# Editing a nanobody against a Jonesia acetyltransferase

The surface this nanobody covers is a loop bearing a leucine and a phenylalanine, together with neighboring strands where valines sit among acidic side chains. It belongs to a GCN5-related N-acetyltransferase from Jonesia. Every structure and binding verdict here comes from computation, not experiment.

Target sequence: MEGMADVSGDVDVVQVAEMNRFEAWMPDGSVAGFLEYRLEGQGLFQKVLVMPHTVVNPQYEGRGVGSALVREALSWARKIGAQVDPQCSFVAAYLRRHPVYSDVWDGAGSASE

Starting nanobody: QVQLVETGGGSVQAGDSLTLSCAASERNSNTYDVGWYRQVPGKEREPVAALNLRNGKTNYADSVEGRFTISRDNAKNTMYLRMSSLKPEDTAVYYCAAWVKLPSGLWVYYWGQGTQVTVSS

Residues are numbered sequentially along each chain, without an antibody scheme. Each mutant is built on and compared with the template, the best design so far.

## A50R and N59D

If A50R and N59D are engineered into CDR2, the target is predicted to find the binder a much looser partner. R50 keeps alanine's contacts with target L44 and F45 and adds a hydrogen bond to the L44 backbone. But D59 loses asparagine's bond to that backbone and most of its packing, and binder N52 releases target Q46. Two charges may suit this greasy loop poorly.

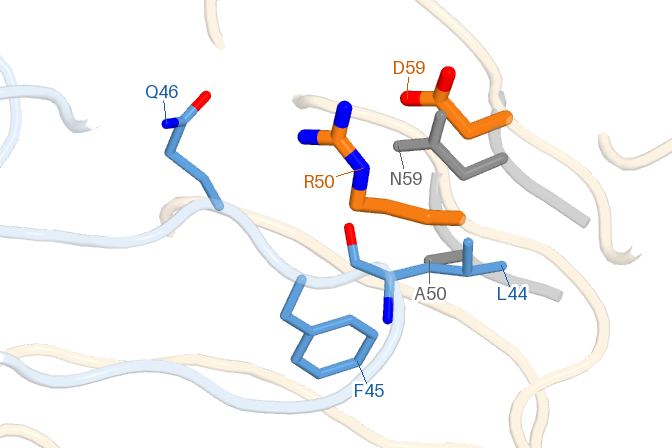
A50R and N59D near target L44, F45 and Q46, with old side chains gray, new ones orange and target residues blue. Here and below, any dashes link polar atoms that lie close in one sampled model; the text counts only contacts that most of the models share.

## G105R and Y109R

Following G105R and Y109R in CDR3, predicted binding is far weaker. R105 keeps the backbone hydrogen bond to target Q87 and adds packing there. R109, however, only grazes target Q42 and F45, where tyrosine lay against both and bonded to the Q42 backbone. Losing that ring is a plausible cost, though the edits are not separated.

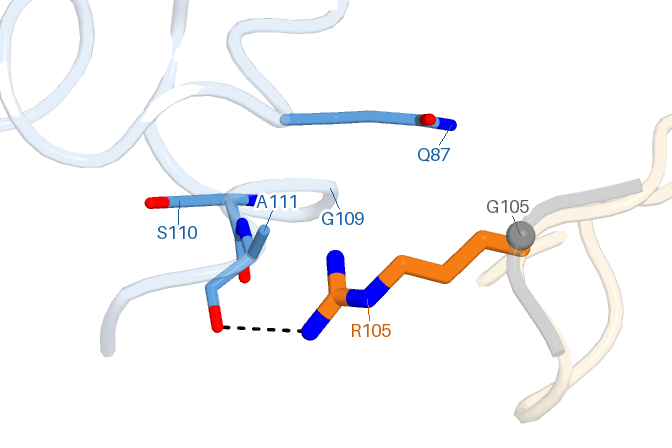
G105R beside target Q87, G109, S110 and A111.

## G105Y

When G105Y is modeled alone, the complex is destabilized. Tyrosine retains the backbone bond to target Q87, rests against that residue and gains a backbone bond to target R38. These contacts don't explain the decline; perhaps CDR3 needs glycine's flexibility here.

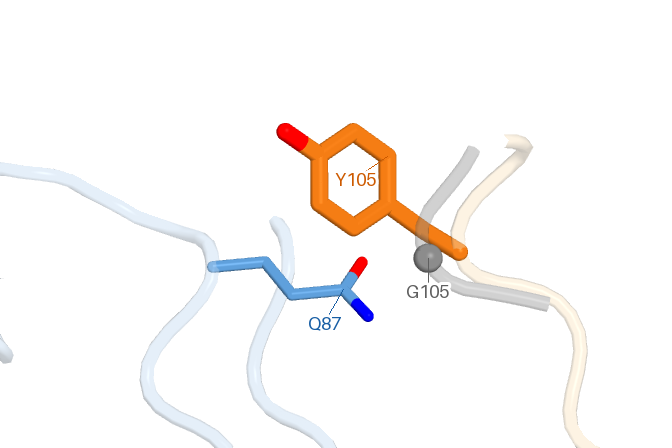
G105Y beside target Q87.

## W99N and W107G

Compared with the template, W99N with W107G sharply reduces predicted engagement, leaving no reliable docking arrangement. In the template, W99 covers target E40, G41 and F45, while W107 covers target E40, V48 and D85 and hydrogen-bonds to D85. Removing both CDR3 rings probably strips away too much buried surface.

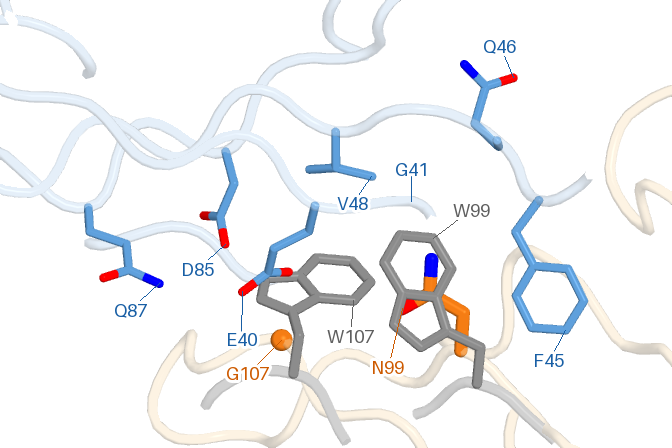
W99N and W107G near target E40, F45, V48 and D85.

## R54Y and W107Q

R54Y with W107Q likely disfavors complex formation strongly, and the binder's placement becomes uncertain. Tyrosine cannot reproduce the salt bridge from R54, in CDR2, to target D106. Glutamine can hydrogen-bond but lacks tryptophan's broad face for covering target V48. Either loss could matter.

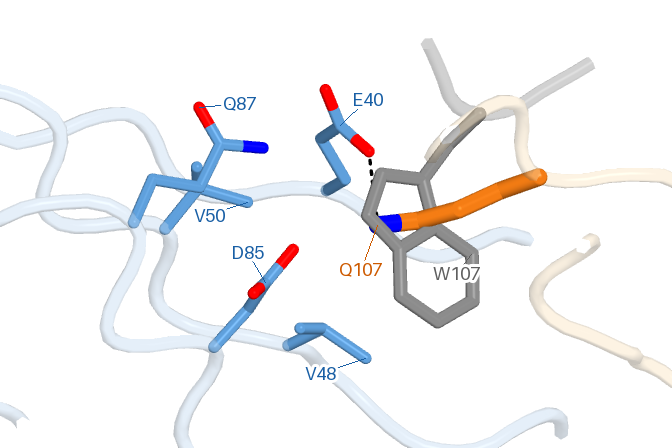
W107Q near target E40, V48, V50, D85 and Q87.

## A50M and Y109H

If the binder is given A50M and Y109H, it will likely bind much worse. M50 reaches the same target residues as alanine, L44 and F45. H109 still meets F45 but gives up tyrosine's packing and hydrogen bond at target Q42, suggesting that the smaller ring falls short.

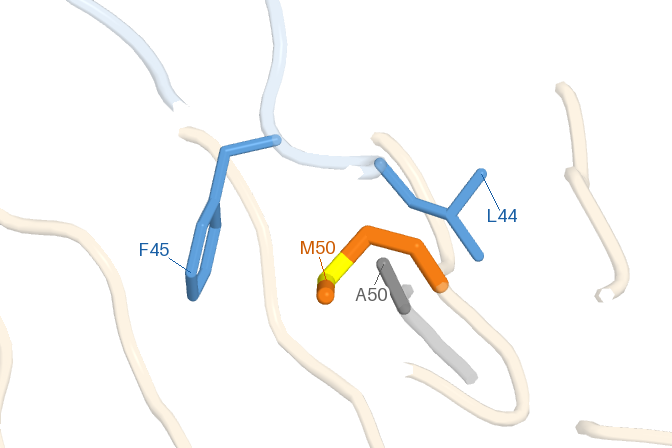
A50M beside target L44 and F45.

## G35R and Y109F

With G35R and Y109F engineered in, the target should find the binder a far looser partner, and no convincing complex emerges. G35, in CDR1, lies just within reach of target F45, so arginine may crowd that ring. Phenylalanine at 109 also lacks the hydroxyl available for bonding to the target's Q42 backbone.

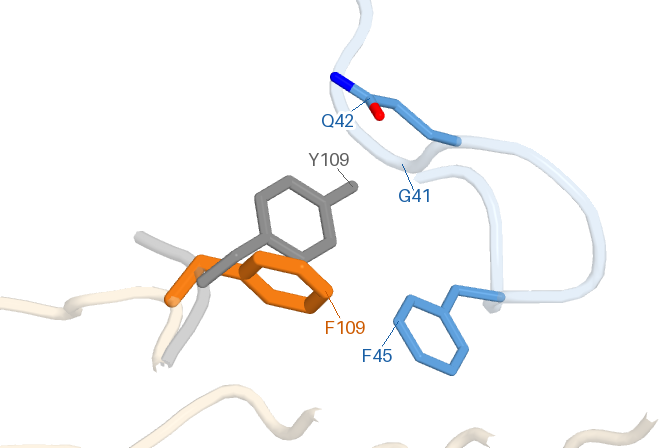
Y109F laid onto the template's pose near target G41, Q42 and F45.

## N59W

Following N59W, the binder is expected to bind far more weakly, with no dependable pose. N59 both touches target L44 and hydrogen-bonds to its backbone. Tryptophan offers more hydrophobic surface, but the site seems to prefer a compact amide.

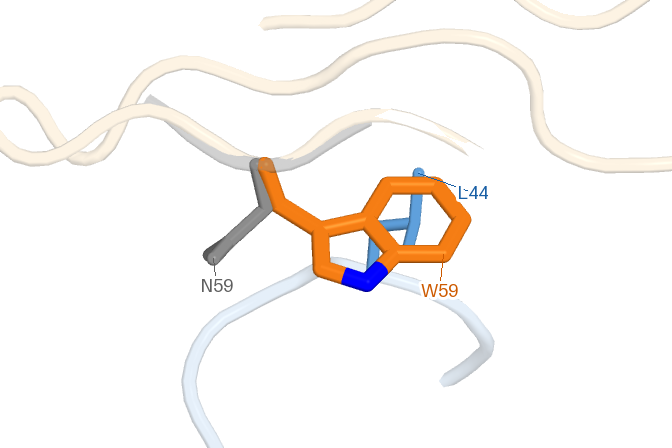
N59W laid onto the template's pose beside target L44.

## K101N

When K101N is modeled, the complex is greatly destabilized and its geometry is unresolved. This CDR3 lysine lies against target D85, forms a salt bridge with it and bonds to the backbone of target G109. Short, neutral asparagine probably lacks both the reach and the charge for that job.

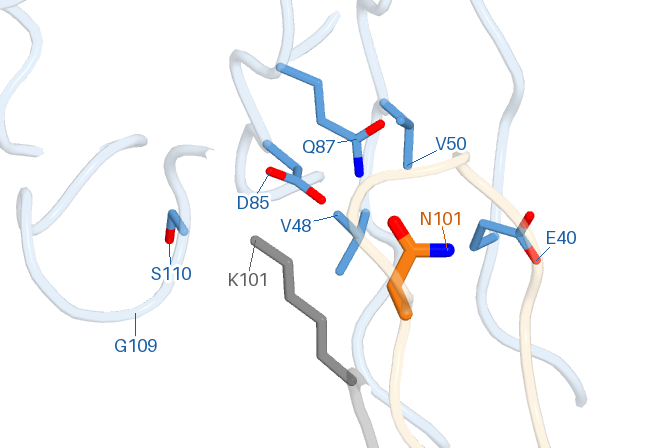
K101N laid onto the template's pose near target E40, D85, Q87 and G109.

## G35Y

G35Y puts predicted engagement far below the template's, without a trustworthy pose. Glycine only brushes target F45, but the gap need not be spare room. Both large replacements tried here accompany a lost pose, suggesting that the space is needed for F45 itself.

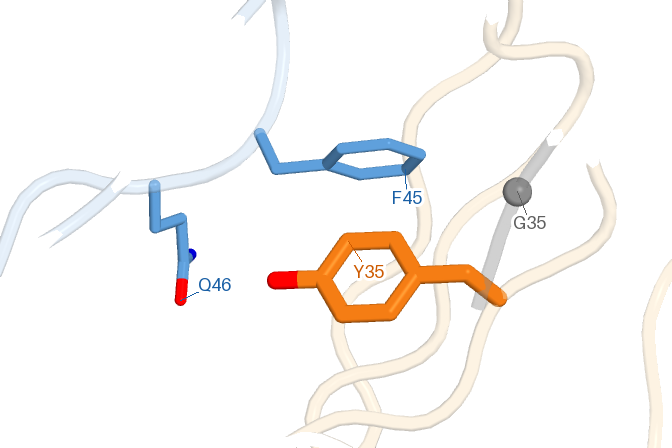
G35Y beside target F45 and Q46.

## W99F

W99F likely favors complex formation, and this mutant becomes the template. Phenylalanine keeps tryptophan's contacts with target E40, G41 and F45 and adds target V48. Binder Y109 also gains a hydrogen bond to the target's G41 backbone. The smaller aromatic ring may settle more closely between loop and strand.

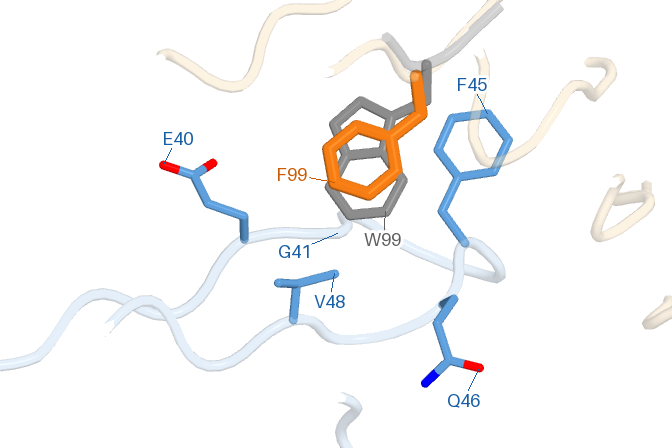
W99F among target E40, G41, F45, Q46 and V48.

## D33I and F99H

Given D33I and F99H, the new template will likely bind far worse, and its docking becomes unreliable. D33, in CDR1, touches target F45 and Q46 and bonds to the Q46 backbone, which isoleucine's side chain cannot do. Histidine also puts a polar ring where phenylalanine met the target's hydrophobic F45 and V48.

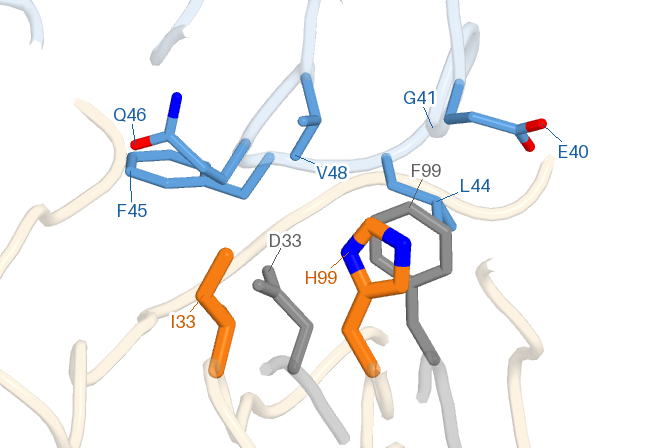
D33I and F99H near target E40, G41, L44, F45, Q46 and V48.

## Y109E

If Y109E is introduced, the target is expected to find the binder a much looser partner, with no credible bound arrangement. Tyrosine lies on target Q42 and F45 and bonds to the G41 and Q42 backbone. Glutamate removes the ring and may be repelled by nearby target E40.

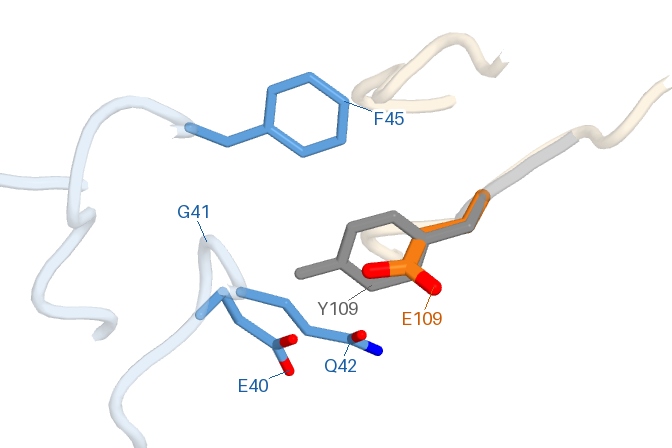
Y109E laid onto the template's pose near target E40, G41, Q42 and F45.

## V34A and F99I

Following V34A and F99I, modeled binding is much weaker. CDR1 position 34 hardly meets target F45 with either side chain. I99 retains F45 but loses target E40, G41 and V48, and binder A97 loses its own F45 contact. Binder N59 gains a bond to the target's L44 backbone and W107 reaches target V50, apparently without compensating.

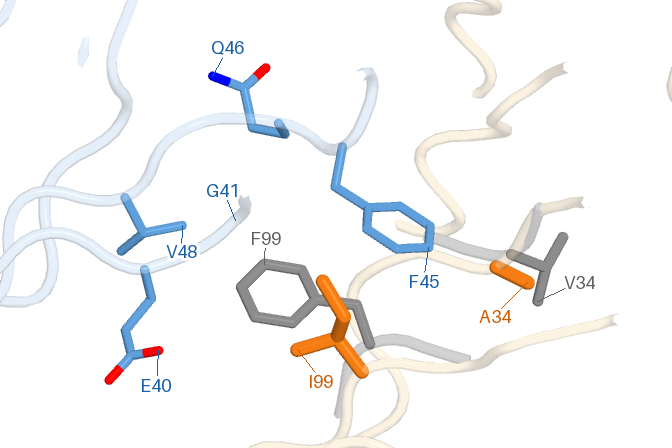
V34A and F99I near target E40, G41, F45, Q46 and V48.

## F99I

When F99I is modeled by itself, the complex is again greatly destabilized, so V34A is not needed for the drop. Isoleucine holds only target F45, and the same gains appear at binder N59 and W107. Hydrophobicity alone seems insufficient: a flat ring spans this site as a branched chain does not.

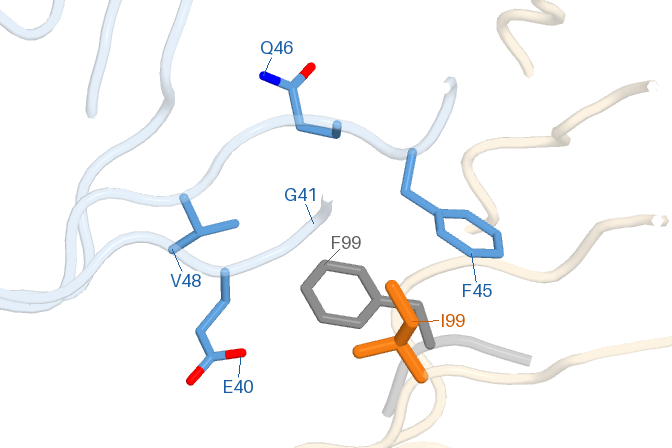
F99I among target E40, G41, F45, Q46 and V48.

## N59Y and G105S

N59Y with G105S leaves predicted engagement greatly reduced. Y59 scarcely reaches target L44, which asparagine packs against, and binder Y32 loses target V48. S105 preserves the backbone bond to target Q87. The result echoes N59W, though replacing the glycine may also contribute.

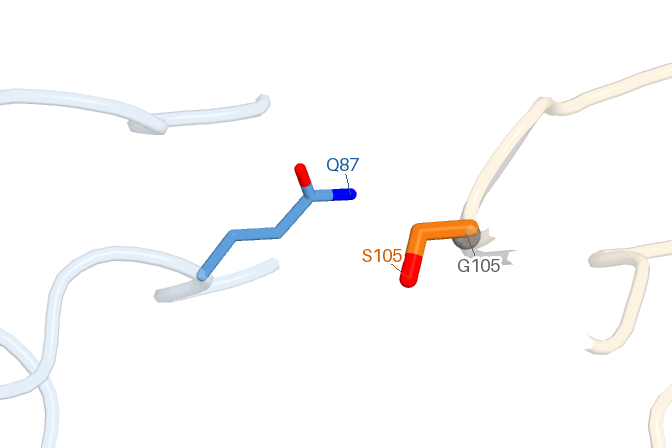
G105S beside target Q87.

## Y32R and W107Y

Y32R with W107Y likely favors complex formation, making this mutant the template. In CDR1, Y32 lay against target Q46 and V48, whereas R32 only skims V48 and Q83. Y107 keeps tryptophan's contacts with target E40, V48 and D85, including the D85 hydrogen bond, and adds V50. Binder N59 regains its bond to the target's L44 backbone, while D33 stops packing against target Q46. Tyrosine may fit the strands better, and arginine may complement the acidic surface, but neither edit is tested alone.

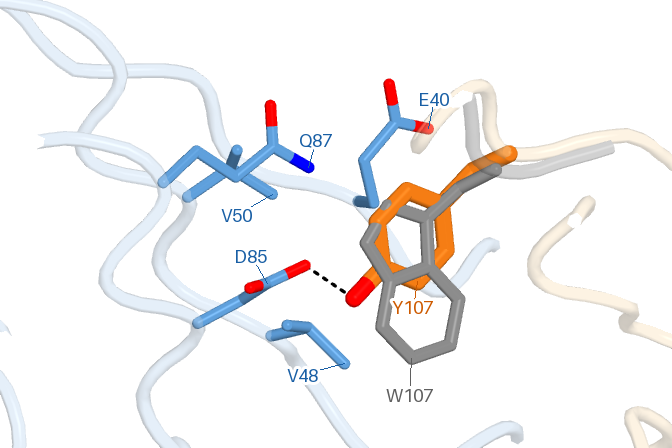
W107Y near target E40, V48, V50, D85 and Q87.

## What this target wants

The best design carries Y32R, W99F and W107Y. It is predicted to bind far better than the starting nanobody, with a confidently modeled interface.

Final nanobody: QVQLVETGGGSVQAGDSLTLSCAASERNSNTRDVGWYRQVPGKEREPVAALNLRNGKTNYADSVEGRFTISRDNAKNTMYLRMSSLKPEDTAVYYCAAFVKLPSGLYVYYWGQGTQVTVSS

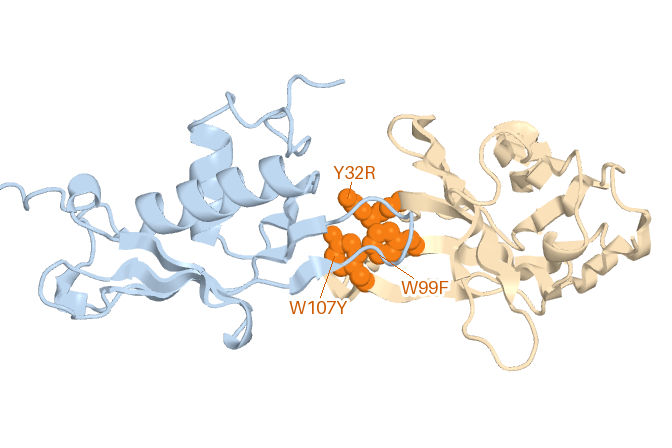
The final complex, with the target pale blue, the binder pale orange and side chains that differ from the start as orange spheres.

The predictions favor surrounding target L44 and F45 with a close-fitting mix of small and aromatic residues. Binder Y37, P47, A50 and A97 line this site, with G35 leaving room. Three CDR3 rings cover the loop and strands: phenylalanine at 99 spanning target F45 and V48, tyrosine at 107 over the valines and D85, and tyrosine at 109 along G41 and Q42.

Around that core, the models favor keeping binder K101 paired with target D85, and compact polar residues, D33 and N59, bonding to the target loop's backbone. The best design also retains R54's salt bridge to target D106, though its value is never isolated.

They argue against bulk at binder positions 35, 59 and 105, isoleucine at 99, glutamate at 109 and trading the lysine at 101 for a short neutral side chain. An added contact is not enough by itself, since several mutants gain one and are still predicted to bind worse.